The target is a DUF3291 domain-containing protein from Streptomyces.

Target sequence: MPTLGWITPNPAPPHQQVFVMASRFELKSLSDVPKFLIKSLSSWSQVKKARGAYGASLIAQPFKRVFYTLSAWEDRSTLYAYAKADPHGEAMRAMRPACRRSTFVYWEADSAQLPISWDEAKRRLDAKAREDAAPGDRAA

Starting nanobody, numbered sequentially along the chain: EVQLVESGGGLVQAGESLRLSCAASGSVSSIDQYGWYRQPPGKQREGVAAINDDDRTAYAESVKGRFAISKANAKNTVYLQMNSLRPEDTAVYYCKVLWGNKAYWGQGTQVTVSS

This is the structural model for those sequences.
């Protein structure tokens, strides 16, 4: 069960390809968790108003220091505009030093496939994490 | 769990109107999005219209200006007003609801438009 369930800031037009992003963040310390949670709520409020946002959901596992995001967008450029704009842009800059590891995956889906299931998102994130766990490939 | 009941389908002549309704029942609160889909004979199911909790809408190009989606939040009900119907609008129309991170579908209601 997600911590913040799927929302639809804007309905996607029928028969449209949407750009999907999923991420997992691992924090270095439990002491970073409260700040990450607060920044996540600010980013959540931002996505509700974001142009070209077709969906979003979030899983927080604070005792494990792990956070997942899932979102769907009109295209790559609308996602990047959201990501660069404050408060999300500031949150990423502020929290980057606290992250031990970050995993990102992107794909396209038809708008009829919304909401994107967390099972699919996690399978893609797990596959990416296995690729990143190859010897000598452990950057945050 | 959510159950959806569609109504309002039927047989009409080209140029006439129909209004579909779909009521969501069960222990639901704050439905994220309602949608209408249709499956024409021998074709894949296609999206028709959607409305979110903020009343933002999207339509298929083939129905813009002829169909209107609306909702009644107090009744957990979505409507599809279908005007200027054409024979190509003949299909089984399905209600779709996004709630609780899942999509729920109705059983469908037949709309037949004769020339």
């Amino acid at each position: 069960m997600p911590t913040l369930g799927w929302i639809t800031p804007n309905p996607a037009p029928p028969h449209q390809q949407v750009f999907v992003m999923a991420s997992r963040f691992e924090l270095k310390s439990l002491s970073d968790v409260p700040k990450f949670l607060i920044k996540s709520l600010s980013s959540w409020s931002q996505v509700k108003k974001a142009r070209g946002a077709y969906g979003a959901s979030l899983i927080a596992q604070p005792f494990k220091r792990v956070f997942y995001t899932l979102s769907a967008w009109e295209d790559r450029s609308t996602l990047y505009a959201y990501a660069k704009a404050d408060p999300h842009g500031e949150a990423m800059r502020a929290m980057r030093p606290a992250c031990r590891r970050s995993t990102f995956v992107y794909w396209e889906a038809d708008s009829a496939q919304l909401p994107i299931s967390w099972d699919e998102a996690k399978r893609r994130l797990d596959a990416k994490a296995r690729e990143d766990a190859a010897p000598g490939d452990r950057a945050a | 769990e959510v159950q959806l009941v569609e109504s309002g389908g039927g047989l009409v002549q080209a140029g006439e109107s129909l209004r579909l309704s779909c009521a969501a029942s069960g222990s639901v609160s704050s439905i994220d999005q309602y949608g209408w889909y249709r499956q024409p004979p021998g074709k894949q199911r296609e999206g028709v219209a959607a409305i979110n909790d903020d009343d933002r809408t999207a339509y298929a190009e083939s129905v813009k200006g002829r169909f209107a989606i609306s909702k009644a939040n107090a009744k957990n009900t979505v409507y599809l007003q279908m005007n200027s119907l054409r024979p190509e609008d003949t299909a089984v129309y399905y209600c779709k609801v996004l709630w609780g991170n899942k999509a729920y579908w109705g059983q469908g209601t037949q709309v037949t438009v004769s020339s």

Every structure and outcome described here is a computational prediction, not a measurement.

Design 1 makes the edit p.Leu98Tyr in CDR3 of the starting nanobody, the first template, where Leu98 rests on target Pro115. Predicted affinity falls sharply, and the complex cannot be modelled with confidence. The site may not accommodate the size or the polar hydroxyl of tyrosine.

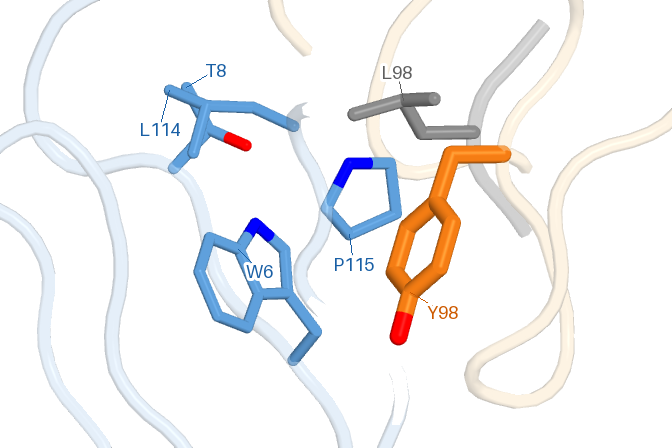
Edit p.Leu98Tyr beside target Trp6, Leu114 and Pro115, with the old side chain gray, the new one orange and target residues blue. Each close-up shows one of several predicted models, with close polar atoms joined by dashes; the discussion ignores those that don't recur across predictions.

Design 2 carries p.Asn52Thr in CDR2. Asn52 hydrogen-bonds to the backbone of target Thr8 and Pro9 and lies against Thr8 and Pro11. This design is predicted to bind far more weakly, with no reliable placement on the target. Threonine, shorter and branched, probably cannot reproduce the bonds made by the amide.

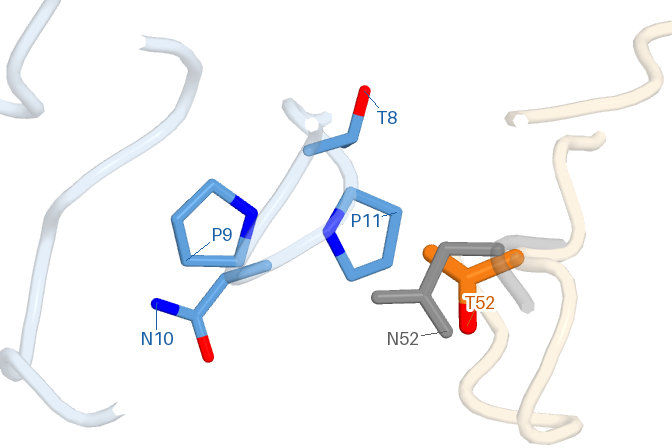
Edit p.Asn52Thr with target Thr8, Pro9, Asn10 and Pro11.

Design 3 combines p.Asn52Ser with p.Leu98Tyr, replacing both the amide bonded to the target's Thr8–Pro9 backbone and the leucine on target Pro115. It comes out far behind in the prediction, and its binding mode is uncertain. Tyr98 alone is enough for such a result, so little can be learned about the serine.

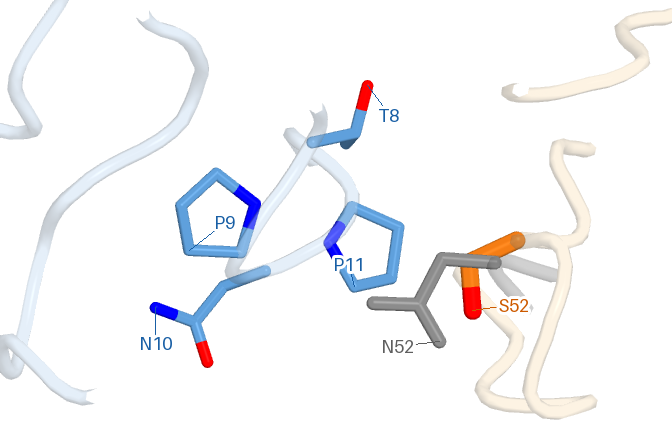
Edit p.Asn52Ser near target Thr8 through Pro11.

Design 4 changes the leucine on target Pro115 by p.Leu98Phe. Predicted affinity increases, and this design becomes the template. Phe98 keeps the Pro115 contact and also reaches target Trp6 and Leu114, bridging hydrophobic residues from the two ends of the target chain. Since an aromatic ring fits, the likely problem with tyrosine is its hydroxyl, which may be buried without a partner.

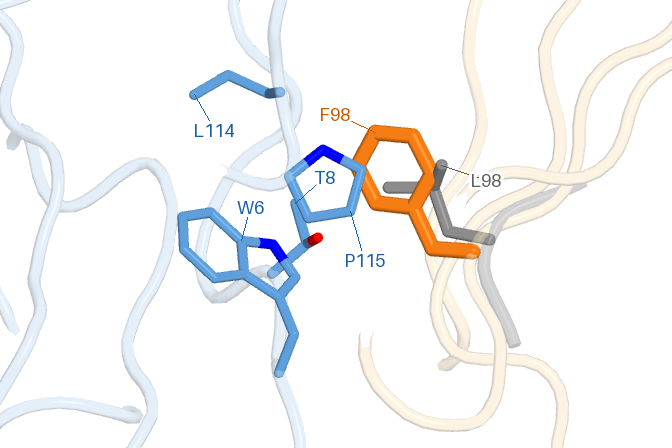
Edit p.Leu98Phe among target Trp6, Thr8, Leu114 and Pro115.

Design 5 introduces p.Trp99Phe at a CDR3 residue that has no consistent contact with the target. The edit is expected to reduce affinity substantially. Phe99 also stays clear of the target, while binder Gln33 gains a hydrogen bond to target Thr8 and binder Ala60 loses target Pro14. These shifts do not readily explain so large an effect.

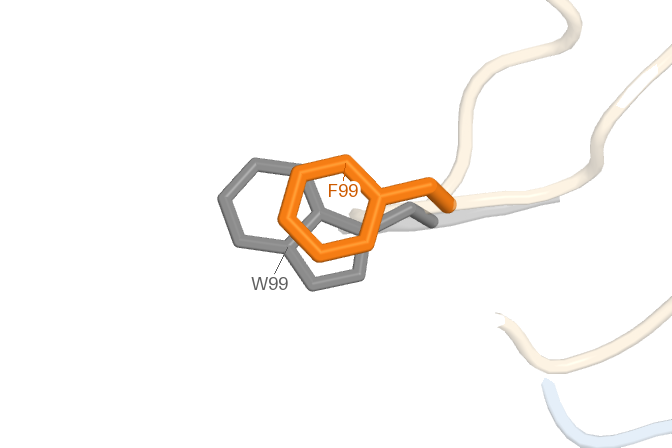
Edit p.Trp99Phe, with no target residue close enough to be drawn.

Design 6 pairs p.Lys96Arg with p.Ala103Leu in CDR3. Lys96 hydrogen-bonds to the backbone of target Ala112 and Leu114, and Ala103 grazes target Pro115. Predicted affinity decreases steeply. Leu103 does pack against Pro115, but Arg96 only skims Leu114 and Pro115. Binder Phe98 loses target Leu114, and binder Asp32 loses its packing and backbone bond to target Thr8. The two larger side chains may together nudge the nanobody out of position.

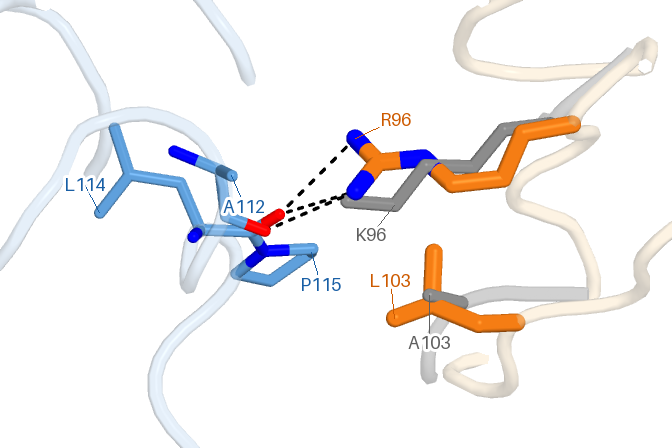
Edits p.Lys96Arg and p.Ala103Leu near target Ala112, Leu114 and Pro115.

Design 7 carries the CDR3 edits p.Asn101Tyr and p.Lys102Asn. In the template, Asn101 lies against target Pro2 and Trp6 and hydrogen-bonds to Ser57 and the Trp6 backbone, whereas Lys102 just brushes target Pro115. The design is predicted to bind much more weakly, and no dependable complex emerges. Loss of the compact, bonded amide is a plausible cause, although the edits are not separated.

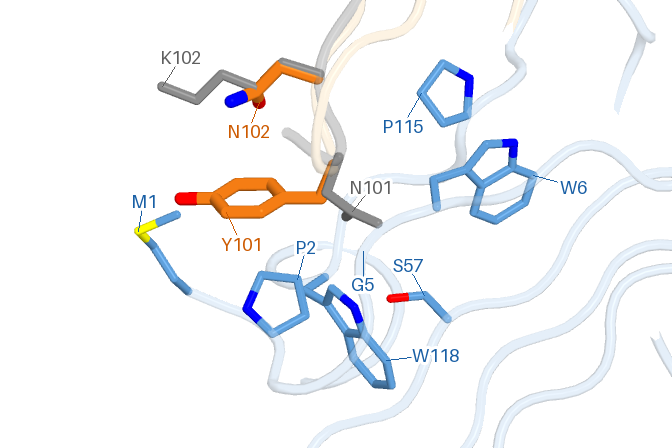
Edits p.Asn101Tyr and p.Lys102Asn with target Pro2, Trp6, Ser57 and Pro115.

Design 8 combines p.Asp32Glu, p.Tyr59Trp, p.Phe98Gly and p.Asn101Ser. Asp32, in CDR1, lies along target Trp6, Ile7 and Thr8 and hydrogen-bonds to Thr8, while Tyr59, in CDR2, grazes target Pro14. Phe98 and Asn101 both meet target Trp6. Predicted affinity drops a long way, leaving the pose unresolved. Glycine removes the bridging ring and serine shortens a hydrogen-bonding side chain, but any of the edits could contribute.

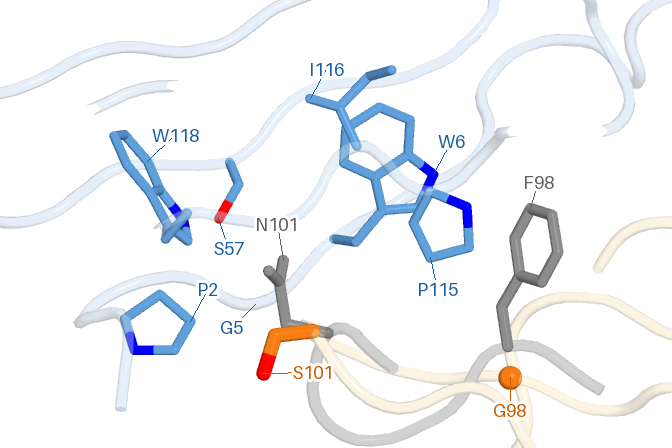
Edits p.Asn101Ser and p.Phe98Gly, laid onto the template's pose, near target Trp6, Ser57 and Pro115.

Design 9 makes the edits p.Ala50Val, p.Ala58Met, p.Tyr59Gln and p.Ala103Thr. In CDR2, Ala58 rests on target Pro11, which Ala50 only brushes. Tyr59 and Ala103 lightly touch target Pro14 and Pro115, respectively. The design finishes far behind in the prediction and has no trustworthy pose. Methionine may crowd the close approach to Pro11, though no edit is tested alone.

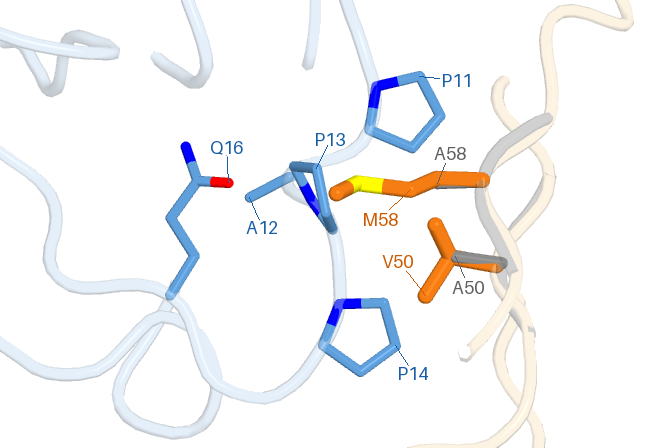
Edits p.Ala58Met and p.Ala50Val, laid onto the template's pose, beside target Pro11 through Pro14.

Design 10 joins p.Arg56Glu, in CDR2, to p.Phe98Tyr. Arg56 hydrogen-bonds to target Asn10 and the Pro9 backbone and lies on Pro11, while Phe98 spans target Trp6, Leu114 and Pro115. The pair is expected to reduce affinity greatly, and the binding mode is undefined. Glutamate cannot donate a hydrogen bond to a backbone carbonyl, but Tyr98 could account for the result by itself.

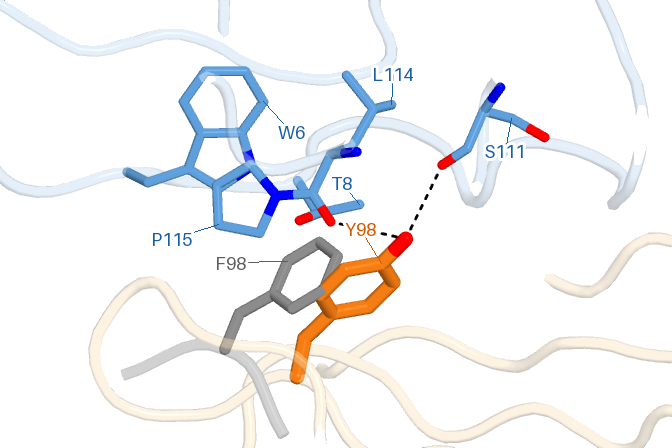
Edit p.Phe98Tyr with target Trp6, Thr8, Ser111, Leu114 and Pro115.

Design 11 carries p.Asp32Met, p.Asn52Asp, p.Phe98Tyr and p.Asn101His. Asp32 and Asn52 both bond to target Thr8, and Phe98 and Asn101 both contact target Trp6. Predicted affinity falls heavily, with no convincing arrangement of the complex. Aspartate keeps the shape of Asn52 without its hydrogen-bond donor, but the presence of Tyr98 again obscures the effect of the other edits.

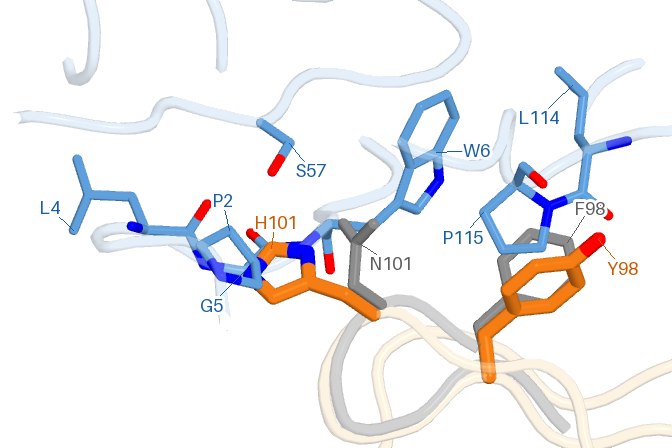
Edits p.Phe98Tyr and p.Asn101His, laid onto the template's pose, near target Trp6, Ser57, Leu114 and Pro115.

Design 12 isolates p.Asp32Glu, lengthening the acidic side chain that lies along target Trp6 and Ile7 and bonds to Thr8. It is predicted to bind far more weakly and cannot be placed reliably. Charge is unchanged, so the extra length probably crowds the target or misplaces the carboxylate. This edit might also suffice to explain design 8.

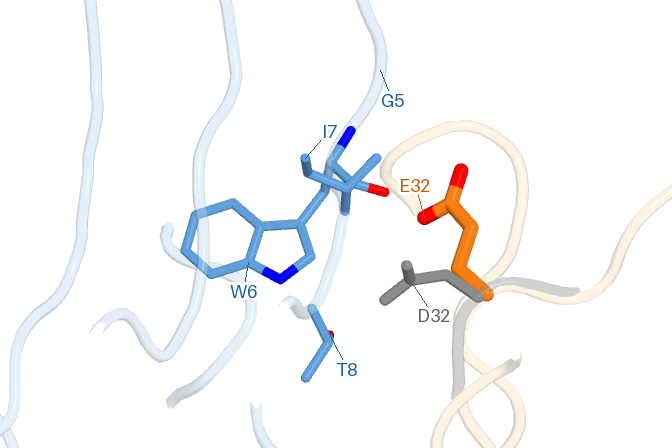
Edit p.Asp32Glu, laid onto the template's pose, beside target Gly5 through Thr8.

Design 13 makes two CDR1 edits, p.Val28Ile and p.Asp32Ala. Val28 has no lasting target contact, whereas Asp32 packs along target Trp6 to Thr8 and hydrogen-bonds to Thr8. Predicted affinity rises markedly, and both edits enter the template. Ile28 remains off the interface, and Ala32 retains the packing against Trp6 and Ile7. Binder Gln33 now bonds to target Thr8 and meets Pro11, while binder Asn101 leaves target Pro2 and bonds to the Ile116 backbone. Removing a charge beside hydrophobic residues may let the surfaces settle together, although a contribution from Ile28 cannot be excluded.

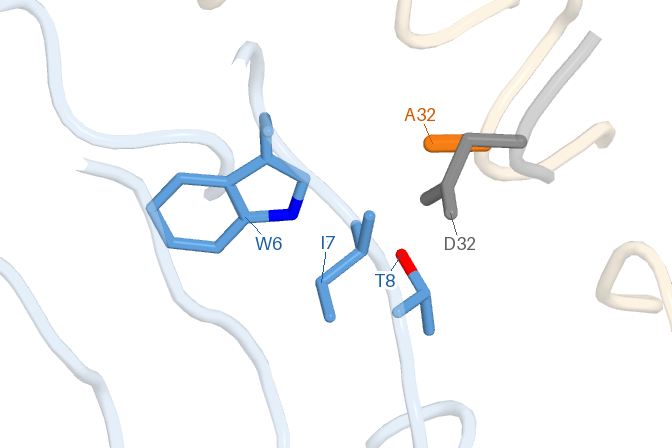
Edit p.Asp32Ala against target Trp6, Ile7 and Thr8.

Design 14 combines p.Arg56Thr, p.Tyr59Trp, p.Asn101Leu and p.Ala103Phe. Arg56 bonds to target Pro9 and Asn10. Asn101 now bonds to target Ser57 and the backbone of Trp6 and Ile116, and lies against Trp6 and Trp118. Tyr59 and Ala103 graze target Pro14 and Pro115. The design comes out far behind in the prediction, without a settled pose. Leucine's side chain cannot hydrogen-bond and threonine lacks arginine's reach, so polar contacts may be lost at both sites.

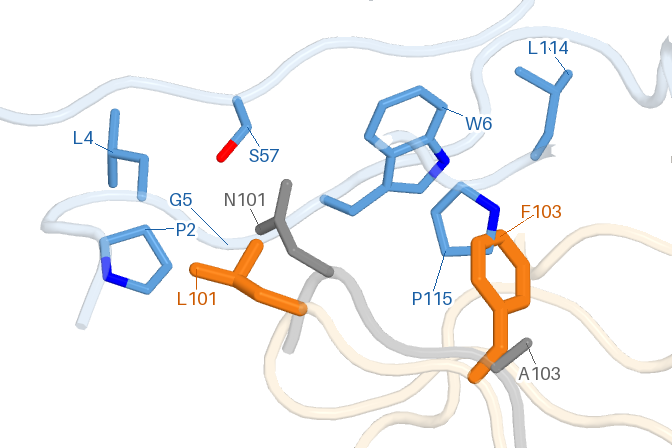
Edits p.Asn101Leu and p.Ala103Phe, laid onto the template's pose, near target Trp6, Ser57 and Pro115.

Design 15 introduces p.Gln33Asp, p.Asn52Ser, p.Arg56Ser and p.Asn101Lys. The first three original residues hydrogen-bond along target Thr8 to Asn10 and all touch Pro11, while Asn101 links target Trp6, Ser57 and Ile116. Predicted affinity decreases greatly, and the nanobody's position is uncertain. Shortening three side chains along one loop while lengthening residue 101 probably disrupts much of the polar network, with no single edit identifiable as the cause.

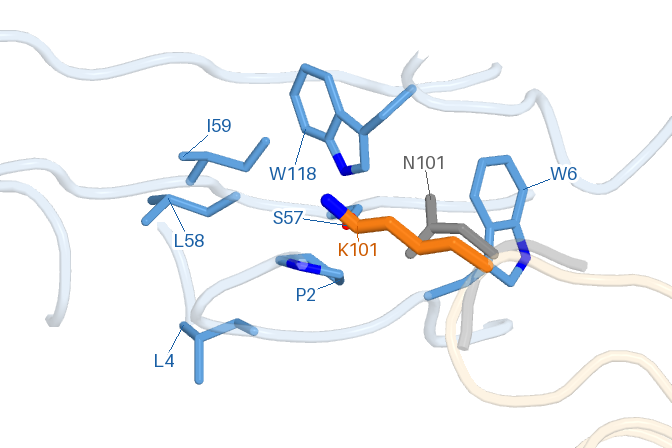
Edit p.Asn101Lys, laid onto the template's pose, near target Trp6, Ser57 and Trp118.

Design 16 carries p.Ala50Tyr, p.Arg56Lys, p.Lys96Gln and p.Trp99Phe. Ala50 brushes target Pro11, Arg56 bonds to target Pro9 and Asn10, Lys96 bonds to the target backbone at Ala112 and Leu114, and Trp99 has no regular partner. Together the edits are expected to enhance affinity, and this design becomes the template. Tyr50 lies across target Pro11, Ala12 and Pro14, Lys56 preserves the arginine's contacts, and binder Ala58 gains target Pro13. Gln96 merely skims target Leu114, and Phe99 remains away from the target. Binder Gln33 loses its Thr8 bond and Pro11 contact, and binder Tyr37 loses target Ala112.

Aromatic rings pack well against proline, so the new Tyr50 surface may outweigh these losses, but no design isolates it. The contacts do not explain why Phe99 is tolerated here and not in design 5.

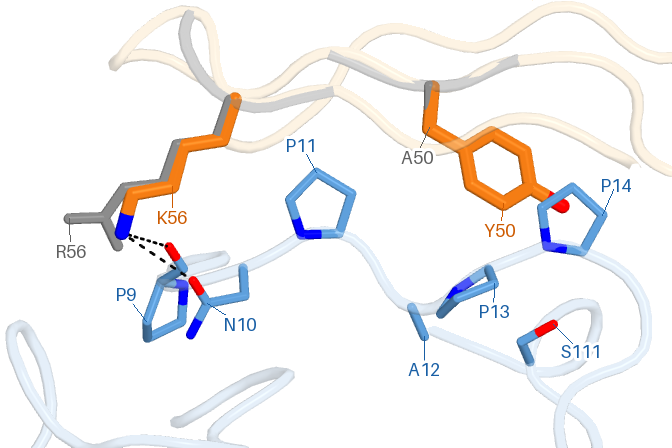
Edits p.Arg56Lys and p.Ala50Tyr along target Pro9 through Pro14.

Design 17 makes the edits p.Tyr59Met, p.Gln96Ile, p.Phe98Asp and p.Asn101Asp. Tyr59 and Gln96 lightly touch target Pro14 and Leu114, respectively. Phe98 covers target Trp6, Leu114 and Pro115, and Asn101 bonds to target Trp6, Ser57 and Ile116. The design is predicted to bind much more weakly and yields no credible complex. Two carboxylates near a largely hydrophobic surface are a likely cost, though the edits are not separated.

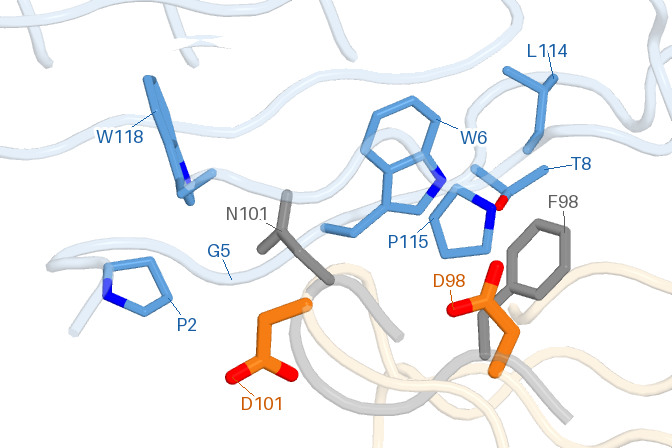
Edits p.Asn101Asp and p.Phe98Asp, laid onto the template's pose, near target Trp6, Leu114, Pro115 and Trp118.

Design 18 carries p.Ile51Ala at a CDR2 residue that only grazes target Pro11. Predicted affinity falls sharply, and the complex is poorly defined. So slight a contact does not explain the result. Isoleucine here usually points into the nanobody core, and may support the neighbouring Tyr50 and Asn52.

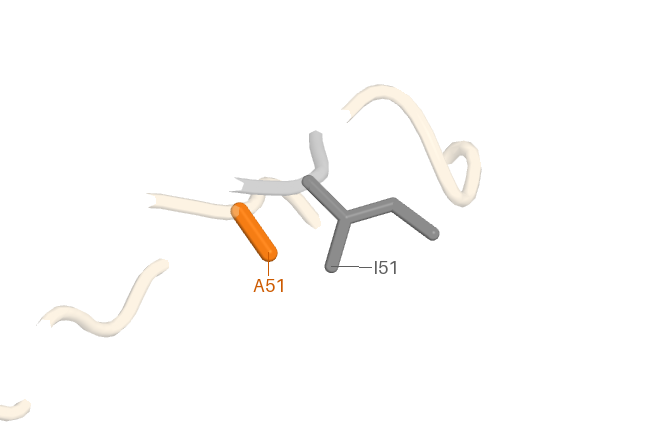
Edit p.Ile51Ala, with no target residue near enough to be drawn.

Design 16 is the best overall, with a confidently modelled interface and a predicted affinity far above that of the starting nanobody. It carries p.Val28Ile, p.Asp32Ala, p.Ala50Tyr, p.Arg56Lys, p.Lys96Gln, p.Leu98Phe and p.Trp99Phe.

Final sequence: EVQLVESGGGLVQAGESLRLSCAASGSISSIAQYGWYRQPPGKQREGVAYINDDDKTAYAESVKGRFAISKANAKNTVYLQMNSLRPEDTAVYYCQVFFGNKAYWGQGTQVTVSS

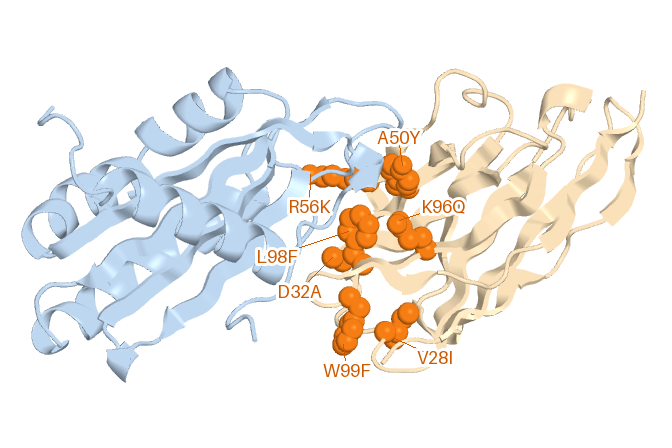
The whole final complex, with the target pale blue, the binder pale orange and side chains that differ from the start as orange spheres.

The predictions favor a binder that follows the target's proline-rich segment from Trp6 to Pro14 while also engaging Leu114 to Trp118. On the binder, position 98 suits phenylalanine, whose nonpolar ring bridges target Trp6, Leu114 and Pro115. Asparagine is favored at 52, for the target's Thr8–Pro9 backbone, and is retained at 101, where it bonds to target Trp6, Ser57 and Ile116. A long, basic hydrogen-bond donor at 56, arginine or lysine, reaches target Pro9 and Asn10. With the caution that each arrives alongside other edits, the predictions also favor a small, uncharged residue at 32 against target Trp6 and Ile7, and tyrosine at 50 across the target prolines, supported by the alanines at 58 and 60.

The clearest things to avoid are tyrosine at 98, glutamate at 32, threonine at 52 and truncation of Ile51. Replacements of Asn101 and short or acidic residues at 56 also fare poorly in the predictions, though only in combinations. Residues with little target contact should not be assumed free to change, as phenylalanine at 99 is costly alone and tolerated only in the later combination.